Scientist: The surface this nanobody covers is mostly helical, with nonpolar side chains lying among charged and polar ones. It belongs to a DUF2789 domain-containing protein from Marinomonas.

The target sequence is: METQVHSINALFEQLGLDGTKRGIEKFVVASAPIPSHVNLWDAPIWTEAQATALKQMKADDADWSEVVDQLDVMLRA

The starting nanobody is: QVKLEESGGGLVQAGGSLRLSCAASGRTDDILMMGWFRQTPGKERELVAAILWESGYTHYADSVKGRFTISRDNAKSTVYLQMNSLKPEDTAVYYCAAISIGGVGFYWGPGTQVTVSS

This is the structural model for those sequences.
């Protein structure tokens, strides 16, 4: 049994954000759209710590990489 | 878990229209977003359109803006893609996709072929 679930809920909690359905939807509505030419972690919506975490998760952890891609999709317009 | 089934694909002449449907079943109360991706041979899947489930906020790839419209019917847990003014470049396998709050990764449908002939 895994001790950590790699879900969008868990990603938001790792970033110190509200990981409930309502919290995720509010964040996306408030933060989208990110311009198509800007990397997810380079968008001006993150703290330095959040941006670093997202970049590391995408680069270094296959389990988190897919969830980061889900967040990217949700935030693009 | 969420299961997705697409329908509505087929062969159409350039300038024509098709409407794709994707029905979600299973744990549909956890869905955050549904959308459509497409893939041609030798390329990665690309986002076409997406809709946030609760708010109805939509976004589109630049290549389809003004031609395609995504919509949803929450009572049926179904998302639609109205594709107008189709071009041969739109030829691809179209995949329905979903993001759920507790899921790991995207949920994908089996895909439906759309072929636009000149």
């Amino acid at each position: 049994m895994e001790t950590q679930v790699h879900s969008i809920n868990a990603l938001f909690e790792q970033l110190g954000l509200d990981g409930t359905k309502r919290g995720i939807e509010k964040f996306v509505v408030a933060s989208a759209p990110i311009p198509s030419h800007v990397n997810l972690w380079d968008a001006p919506i993150w703290t330095e710590a959040q941006a670093t975490a997202l970049k590391q998760m995408k680069a270094d952890d296959a389990d988190w990489s897919e969830v980061v891609d889900q967040l990217d999709v949700m935030l693009r317009a | 878990q969420v299961k997705l089934e697409e329908s509505g694909g087929g062969l159409v002449q350039a300038g024509g229209s098709l409407r794709l449907s994707c029905a979600a079943s299973g744990r549909t109360d956890d869905i955050l977003m549904m959308g459509w991706f497409r893939q041609t041979p030798g390329k990665e899947r690309e986002l076409v359109a997406a809709i946030l489930w609760e708010s109805g906020y939509t976004h589109y790839a630049d290549s389809v803006k003004g031609r395609f419209t995504i919509s949803r019917d929450n009572a049926k847990s179904t998302v639609y893609l109205q594709m107008n003014s189709l071009k041969p470049e739109d030829t691809a396998v179209y995949y329905c996709a979903a993001i759920s709050i507790g899921g790991v990764g995207f949920y994908w449908g089996p895909g439906t072929q759309v072929t636009v002939s000149s």

How do they meet?

Colleague: Every structure and outcome here is computed, with no measured affinity behind it. Numbering runs sequentially along each chain, without an antibody scheme. The binder's Leu32 and Met33 in CDR1 and Ile99 in CDR3 gather around target Met74. In CDR2, Leu52 rests on target Val28, while in CDR3, Ile101 pairs its backbone with that of target Asn9.

Scientist: What happens when the binder has proline in place of Met33 and lysine in place of Phe106?

Colleague: Predicted binding is much weaker. Met33 lies against target Val73 and Met74, and Phe106, in CDR3, against target Gln70 and Val73. The variant cannot be placed reliably, so its contacts are unknown. Proline may distort the loop, and lysine may cover a valine poorly.

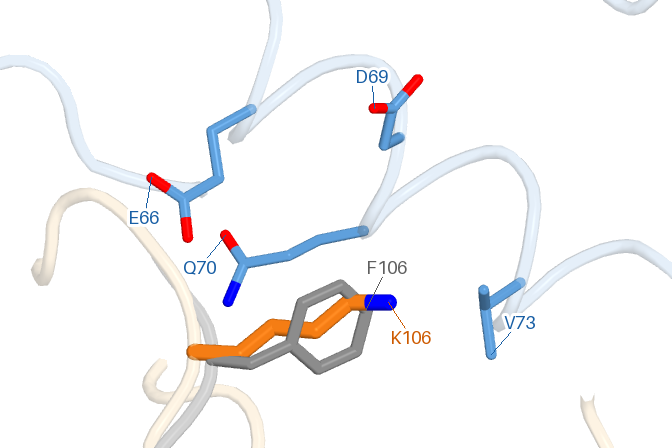
Lysine in place of Phe106, overlaid on the earlier pose near target Glu66, Gln70 and Val73, with the old side chain gray, the new one orange and target residues blue. Only one of the repeated predictions is pictured each time, with dashes for its possible hydrogen bonds; some don't hold up in repeat predictions, and the text doesn't count them.

Scientist: And phenylalanine in place of Leu32, with isoleucine in place of Gly105?

Colleague: That pair is predicted to destabilize the complex greatly. Leu32 fits against target Lys21, Ile24 and Met74, and the backbone of Gly105, in CDR3, hydrogen-bonds to target Gln70. No dependable pose emerges, and added bulk at either site could be responsible.

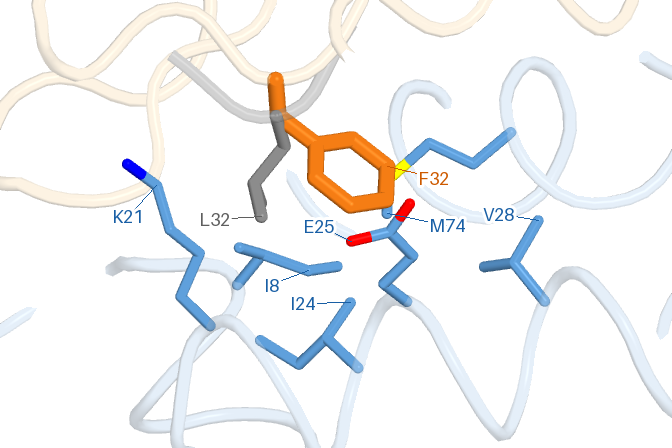
Phenylalanine in place of Leu32, near target Lys21, Ile24 and Met74.

Scientist: What about asparagine in place of Glu54 and tyrosine in place of Gly102?

Colleague: Predicted binding is stronger, and this variant becomes the working design. In CDR2, Glu54 forms a salt bridge with target Lys21 but also lies against target Glu25. Asn54 gives up the bridge and hydrogen-bonds to that glutamate, perhaps easing repulsion. In CDR3, Tyr102 rests on target Asn9, where glycine only grazes target Ser7. Elsewhere, Leu52 gains target Met74 and Ala77, while Ile31 and Leu32 lose target Lys21. Either edit could supply the benefit.

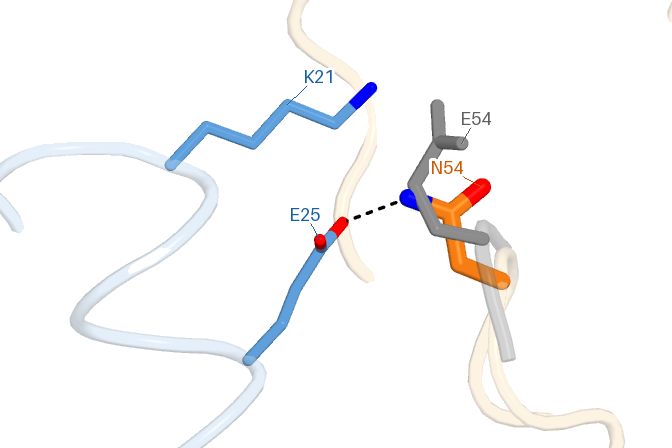
Asparagine in place of Glu54, near target Lys21 and Glu25.

Scientist: From there, what do glutamate in place of Leu32 and phenylalanine in place of Leu52 do?

Colleague: They leave predicted binding far weaker, with no trustworthy pose. In the working design, Leu32 covers target Ile24 and Met74, and Leu52 covers target Val28, Met74 and Ala77. Burying a charge there is probably costly, and the ring may not fit.

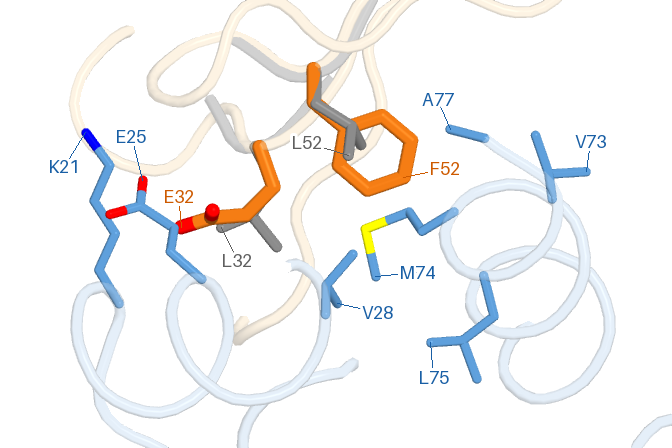
Phenylalanine in place of Leu52 and glutamate in place of Leu32, overlaid on the earlier pose near target Glu25, Val28 and Met74.

Scientist: How about glutamate in place of Ile101 and histidine in place of Gly103?

Colleague: Predicted binding is weaker. Ile101 makes backbone hydrogen bonds with target Ile8 and Asn9, and also touches target Thr20, Lys21 and Ile24. Glu101 keeps the bond to target Asn9 and adds one to target Lys21, now its only packing partner. Position 103 makes little contact either way. Although other contacts form, Met33 and Leu52 lose some of theirs, so reduced nonpolar packing may explain the result.

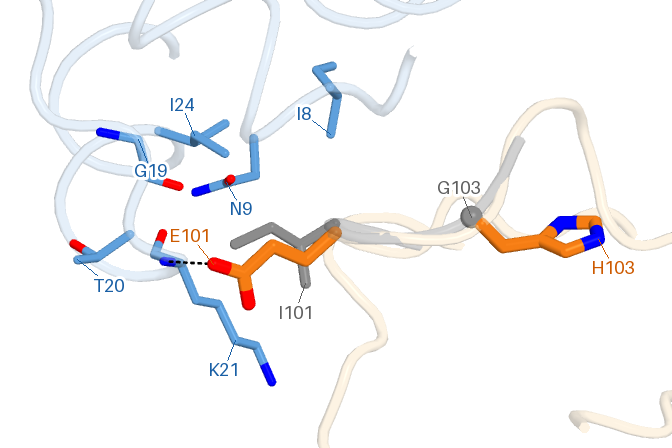
Glutamate in place of Ile101 and histidine in place of Gly103, with target Ile8, Asn9 and Lys21.

Scientist: Suppose we have phenylalanine in place of both Leu32 and Ile101?

Colleague: This is predicted to destabilize the complex severely. Both original side chains touch target Ile24, so two rings might crowd that spot, though the variant's placement is too uncertain to show it.

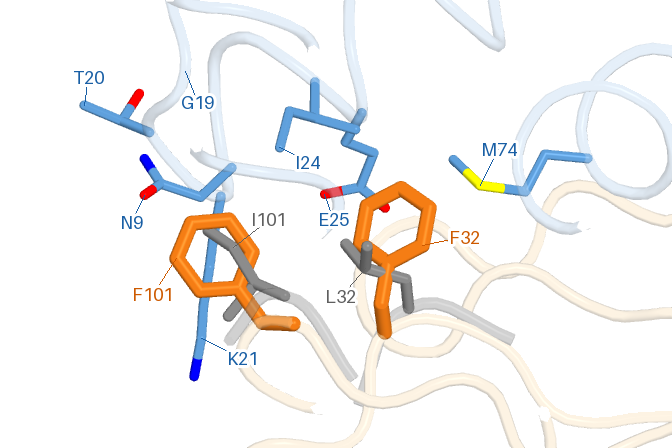
Phenylalanine in place of Ile101 and Leu32, near target Asn9, Ile24 and Met74.

Scientist: And phenylalanine in place of Leu32 with threonine in place of Ile99?

Colleague: Predicted binding is much weaker, and the pose is unresolved. Ile99 lies against target Gln70 and shares target Met74 with Leu32. Threonine offers less nonpolar surface, but the ring at 32 is also suspect, having now fared badly with three different partner edits.

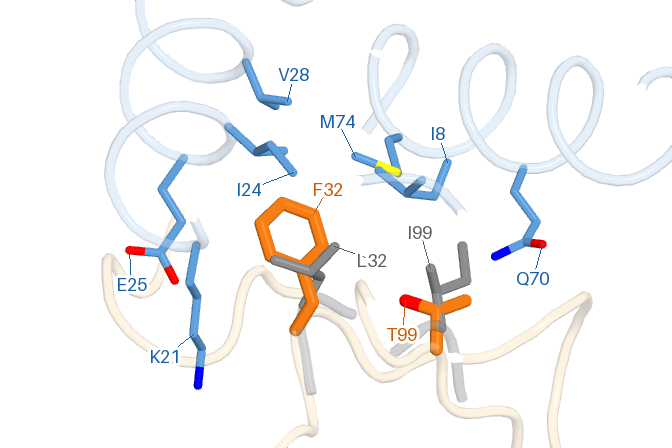
Phenylalanine in place of Leu32 and threonine in place of Ile99, near target Ile24, Gln70 and Met74.

Scientist: What of glutamine in place of Ile99 and asparagine in place of Ile101?

Colleague: Together they are predicted to destabilize the complex greatly. The isoleucines cover target Met74 and Ile24, respectively, and no reliable arrangement replaces theirs. Amides need hydrogen-bond partners when they shed water, which those nonpolar surfaces probably cannot offer.

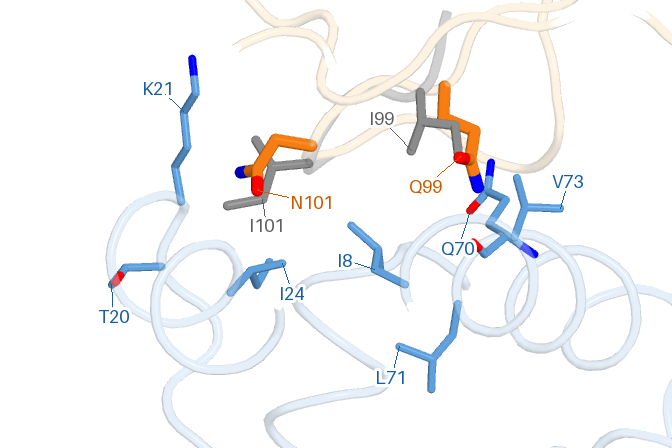
Asparagine in place of Ile101 and glutamine in place of Ile99, near target Ile8, Ile24 and Gln70.

Scientist: Consider tryptophan in place of Met33 and histidine in place of Ile99.

Colleague: Predicted binding is far weaker, and the new contacts cannot be assigned. Both original residues meet target Met74. Rigid rings may follow that surface less well than aliphatic chains do.

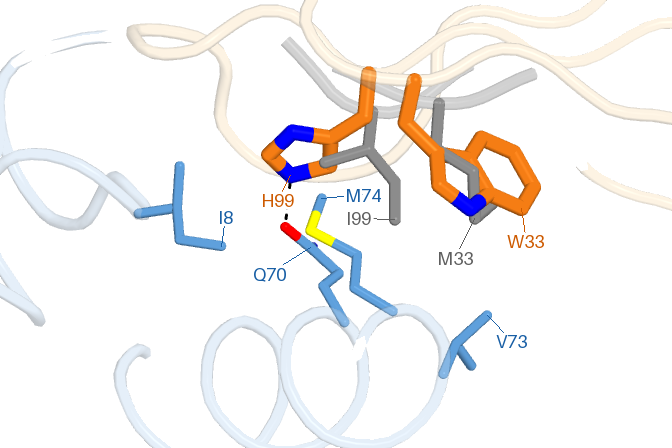
Histidine in place of Ile99 and tryptophan in place of Met33, near target Gln70, Val73 and Met74.

Scientist: What comes of arginine in place of Leu52 and glutamate in place of Phe106?

Colleague: Much weaker predicted binding, without a credible pose. Arginine would bring charge to the patch Leu52 covers, target Val28, Met74 and Ala77. Phe106 leans on target Gln70 and bonds through its backbone to target Glu66, which might repel a glutamate.

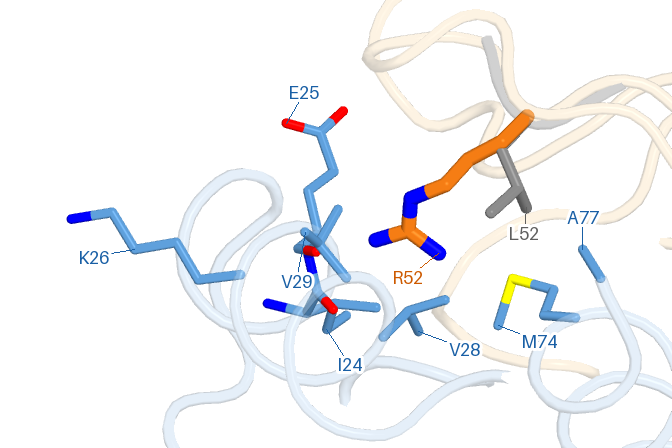
Arginine in place of Leu52, overlaid on the earlier pose near target Val28, Met74 and Ala77.

Scientist: And arginine in place of Met33, with leucine in place of Val104?

Colleague: These are predicted to destabilize the complex sharply, leaving its geometry uncertain. Val104, in CDR3, only brushes target Val5 and His6, whereas Met33 sits on target Val73 and Met74. A charge on that nonpolar pair seems the likelier cause, though it isn't isolated.

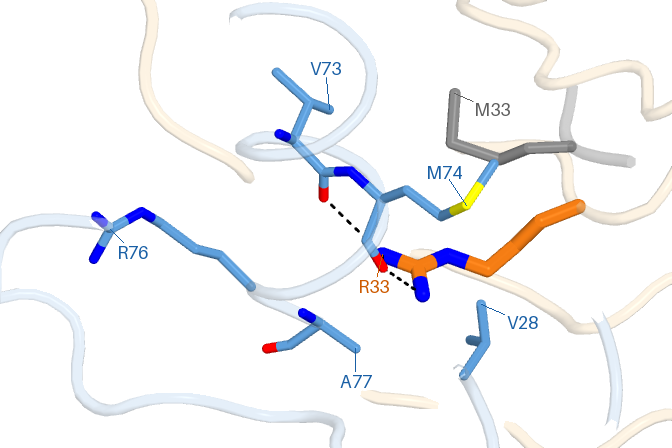
Arginine in place of Met33, near target Val73, Met74 and Arg76.

Scientist: How do threonine in place of Val104 and leucine in place of Gly105 fare?

Colleague: Predicted binding is about the same, so the working design stays. Thr104 hydrogen-bonds to the backbone of target His6 and takes over Gly105's backbone bond to target Gln70, while Leu105 meets target Glu66. CDR1 regains contacts with target Lys21, but Leu52 loses target Met74 and Ala77. The gains and losses may cancel.

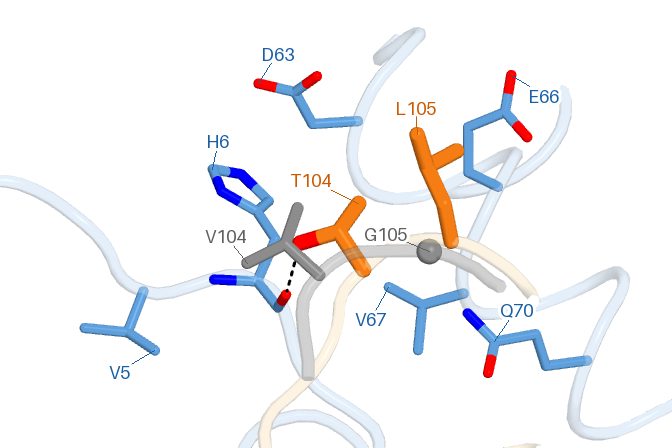
Threonine in place of Val104 and leucine in place of Gly105, near target His6, Glu66 and Gln70.

Scientist: What about tyrosine in place of Leu32 and serine in place of Asn54?

Colleague: Predicted binding becomes far weaker, with no settled pose. Tyrosine may be too large for the leucine's place against target Ile24 and Met74, and serine may miss the hydrogen bond Asn54 makes to target Glu25.

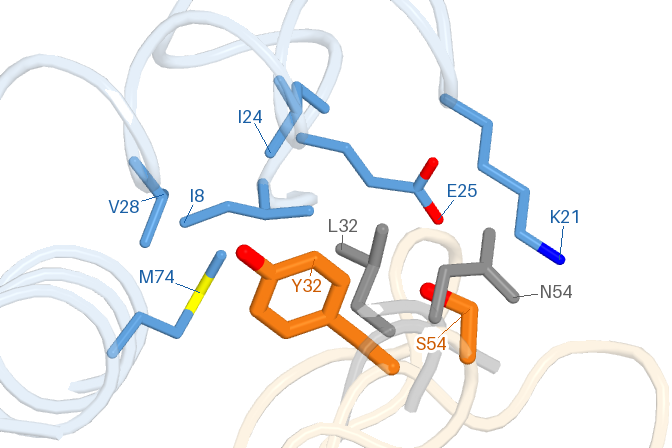
Tyrosine in place of Leu32 and serine in place of Asn54, near target Ile24, Glu25 and Met74.

Scientist: And valine in place of Ile101, with serine in place of Gly105?

Colleague: They are predicted to stabilize the complex, and both join the working design. Val101 keeps the backbone pairing with target Asn9 and packing against target Lys21, but loses isoleucine's other contacts. Ser105 lacks glycine's bond to target Gln70. Val104 now rests on target His6, while Asn54 loses its bond to target Glu25. These contacts don't explain the improvement.

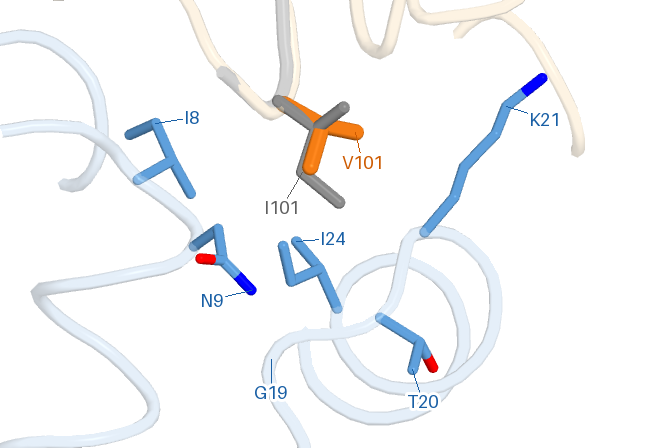
Valine in place of Ile101, near target Asn9, Lys21 and Ile24.

Scientist: What happens with serine in place of Tyr57 and tyrosine in place of Phe106?

Colleague: Predicted binding is stronger, and both edits carry forward. In CDR2, Tyr57 hardly reaches target Val29, whereas Ser57 sits against target Ala77. Phe106 contacts target Gln70 and Val73; Tyr106 keeps the glutamine and trades the valine for packing and a backbone hydrogen bond with target Glu66. A more polar ring may suit this polar edge, though the serine could matter as much.

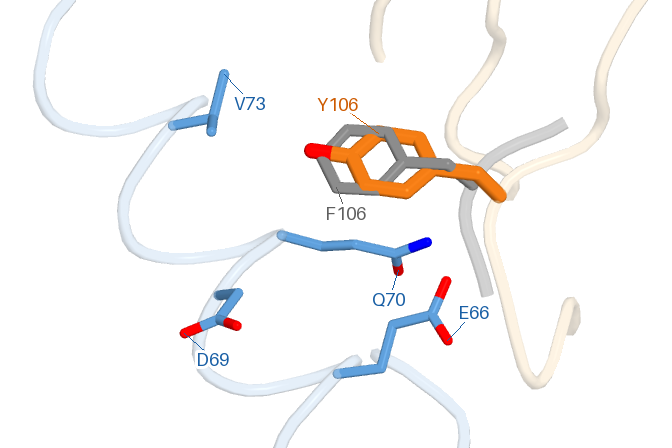
Tyrosine in place of Phe106, near target Glu66, Gln70 and Val73.

Scientist: How about alanine in place of Ser55 and serine in place of Val104?

Colleague: This pair is predicted to stabilize the complex and is kept. Position 55 only skims target Val29 before and after, and Ser104 loosens valine's contact with target His6. The binder's framework Leu47 gains contact with target Val73, so a small repositioning may help, but the edited sites offer no clear explanation.

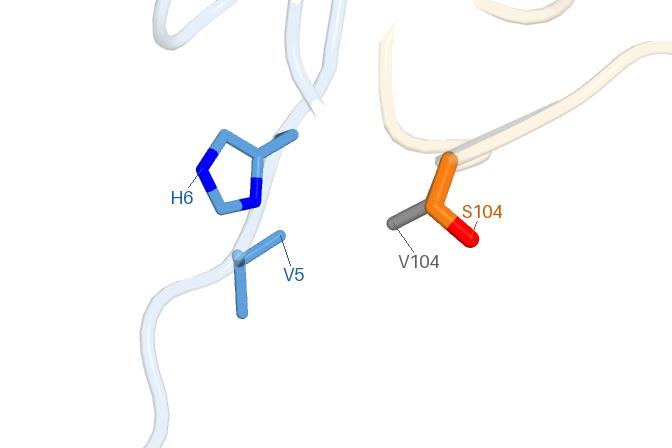
Serine in place of Val104, near target Val5 and His6.

Scientist: Which design comes out best overall?

Colleague: That variant, whose predicted binding is much stronger than the starting nanobody's and whose interface is modelled with confidence. It carries Asn54, Ala55, Ser57, Val101, Tyr102, Ser104, Ser105 and Tyr106.

Its sequence is: QVKLEESGGGLVQAGGSLRLSCAASGRTDDILMMGWFRQTPGKERELVAAILWNAGSTHYADSVKGRFTISRDNAKSTVYLQMNSLKPEDTAVYYCAAISVYGSSYYWGPGTQVTVSS

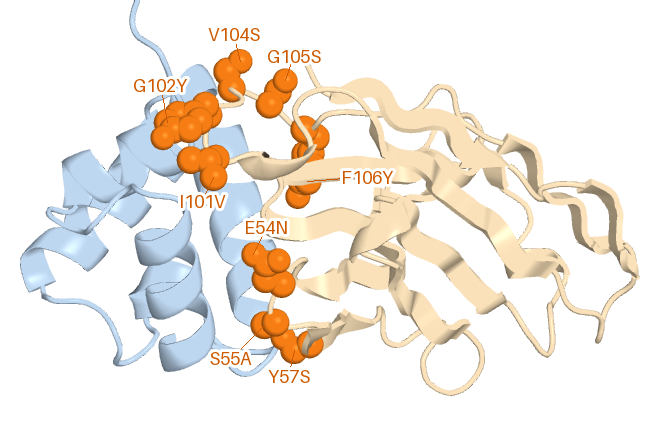
The whole final complex, with the target pale blue, the binder pale orange and side chains that differ from the start as orange spheres.

Scientist: So what does this target want from a binder?

Colleague: The predictions favor medium-sized nonpolar side chains around target Met74, supplied by the binder's Leu32, Met33, Leu52 and Ile99. At 101 they favor a branched nonpolar residue, valine in the best design, with its backbone paired to target Ile8 and Asn9. Around that core they favor neutral Asn54 beside target Glu25, small Ser57 by target Ala77, Tyr102 on target Asn9, and Tyr106 on target Glu66 and Gln70. Binder positions 55, 104 and 105 accept small side chains.

They disfavor rings, charges or polar replacements at the four core positions, and charge at 101 or 106. Since every variant changes two residues, each single-position preference remains an inference.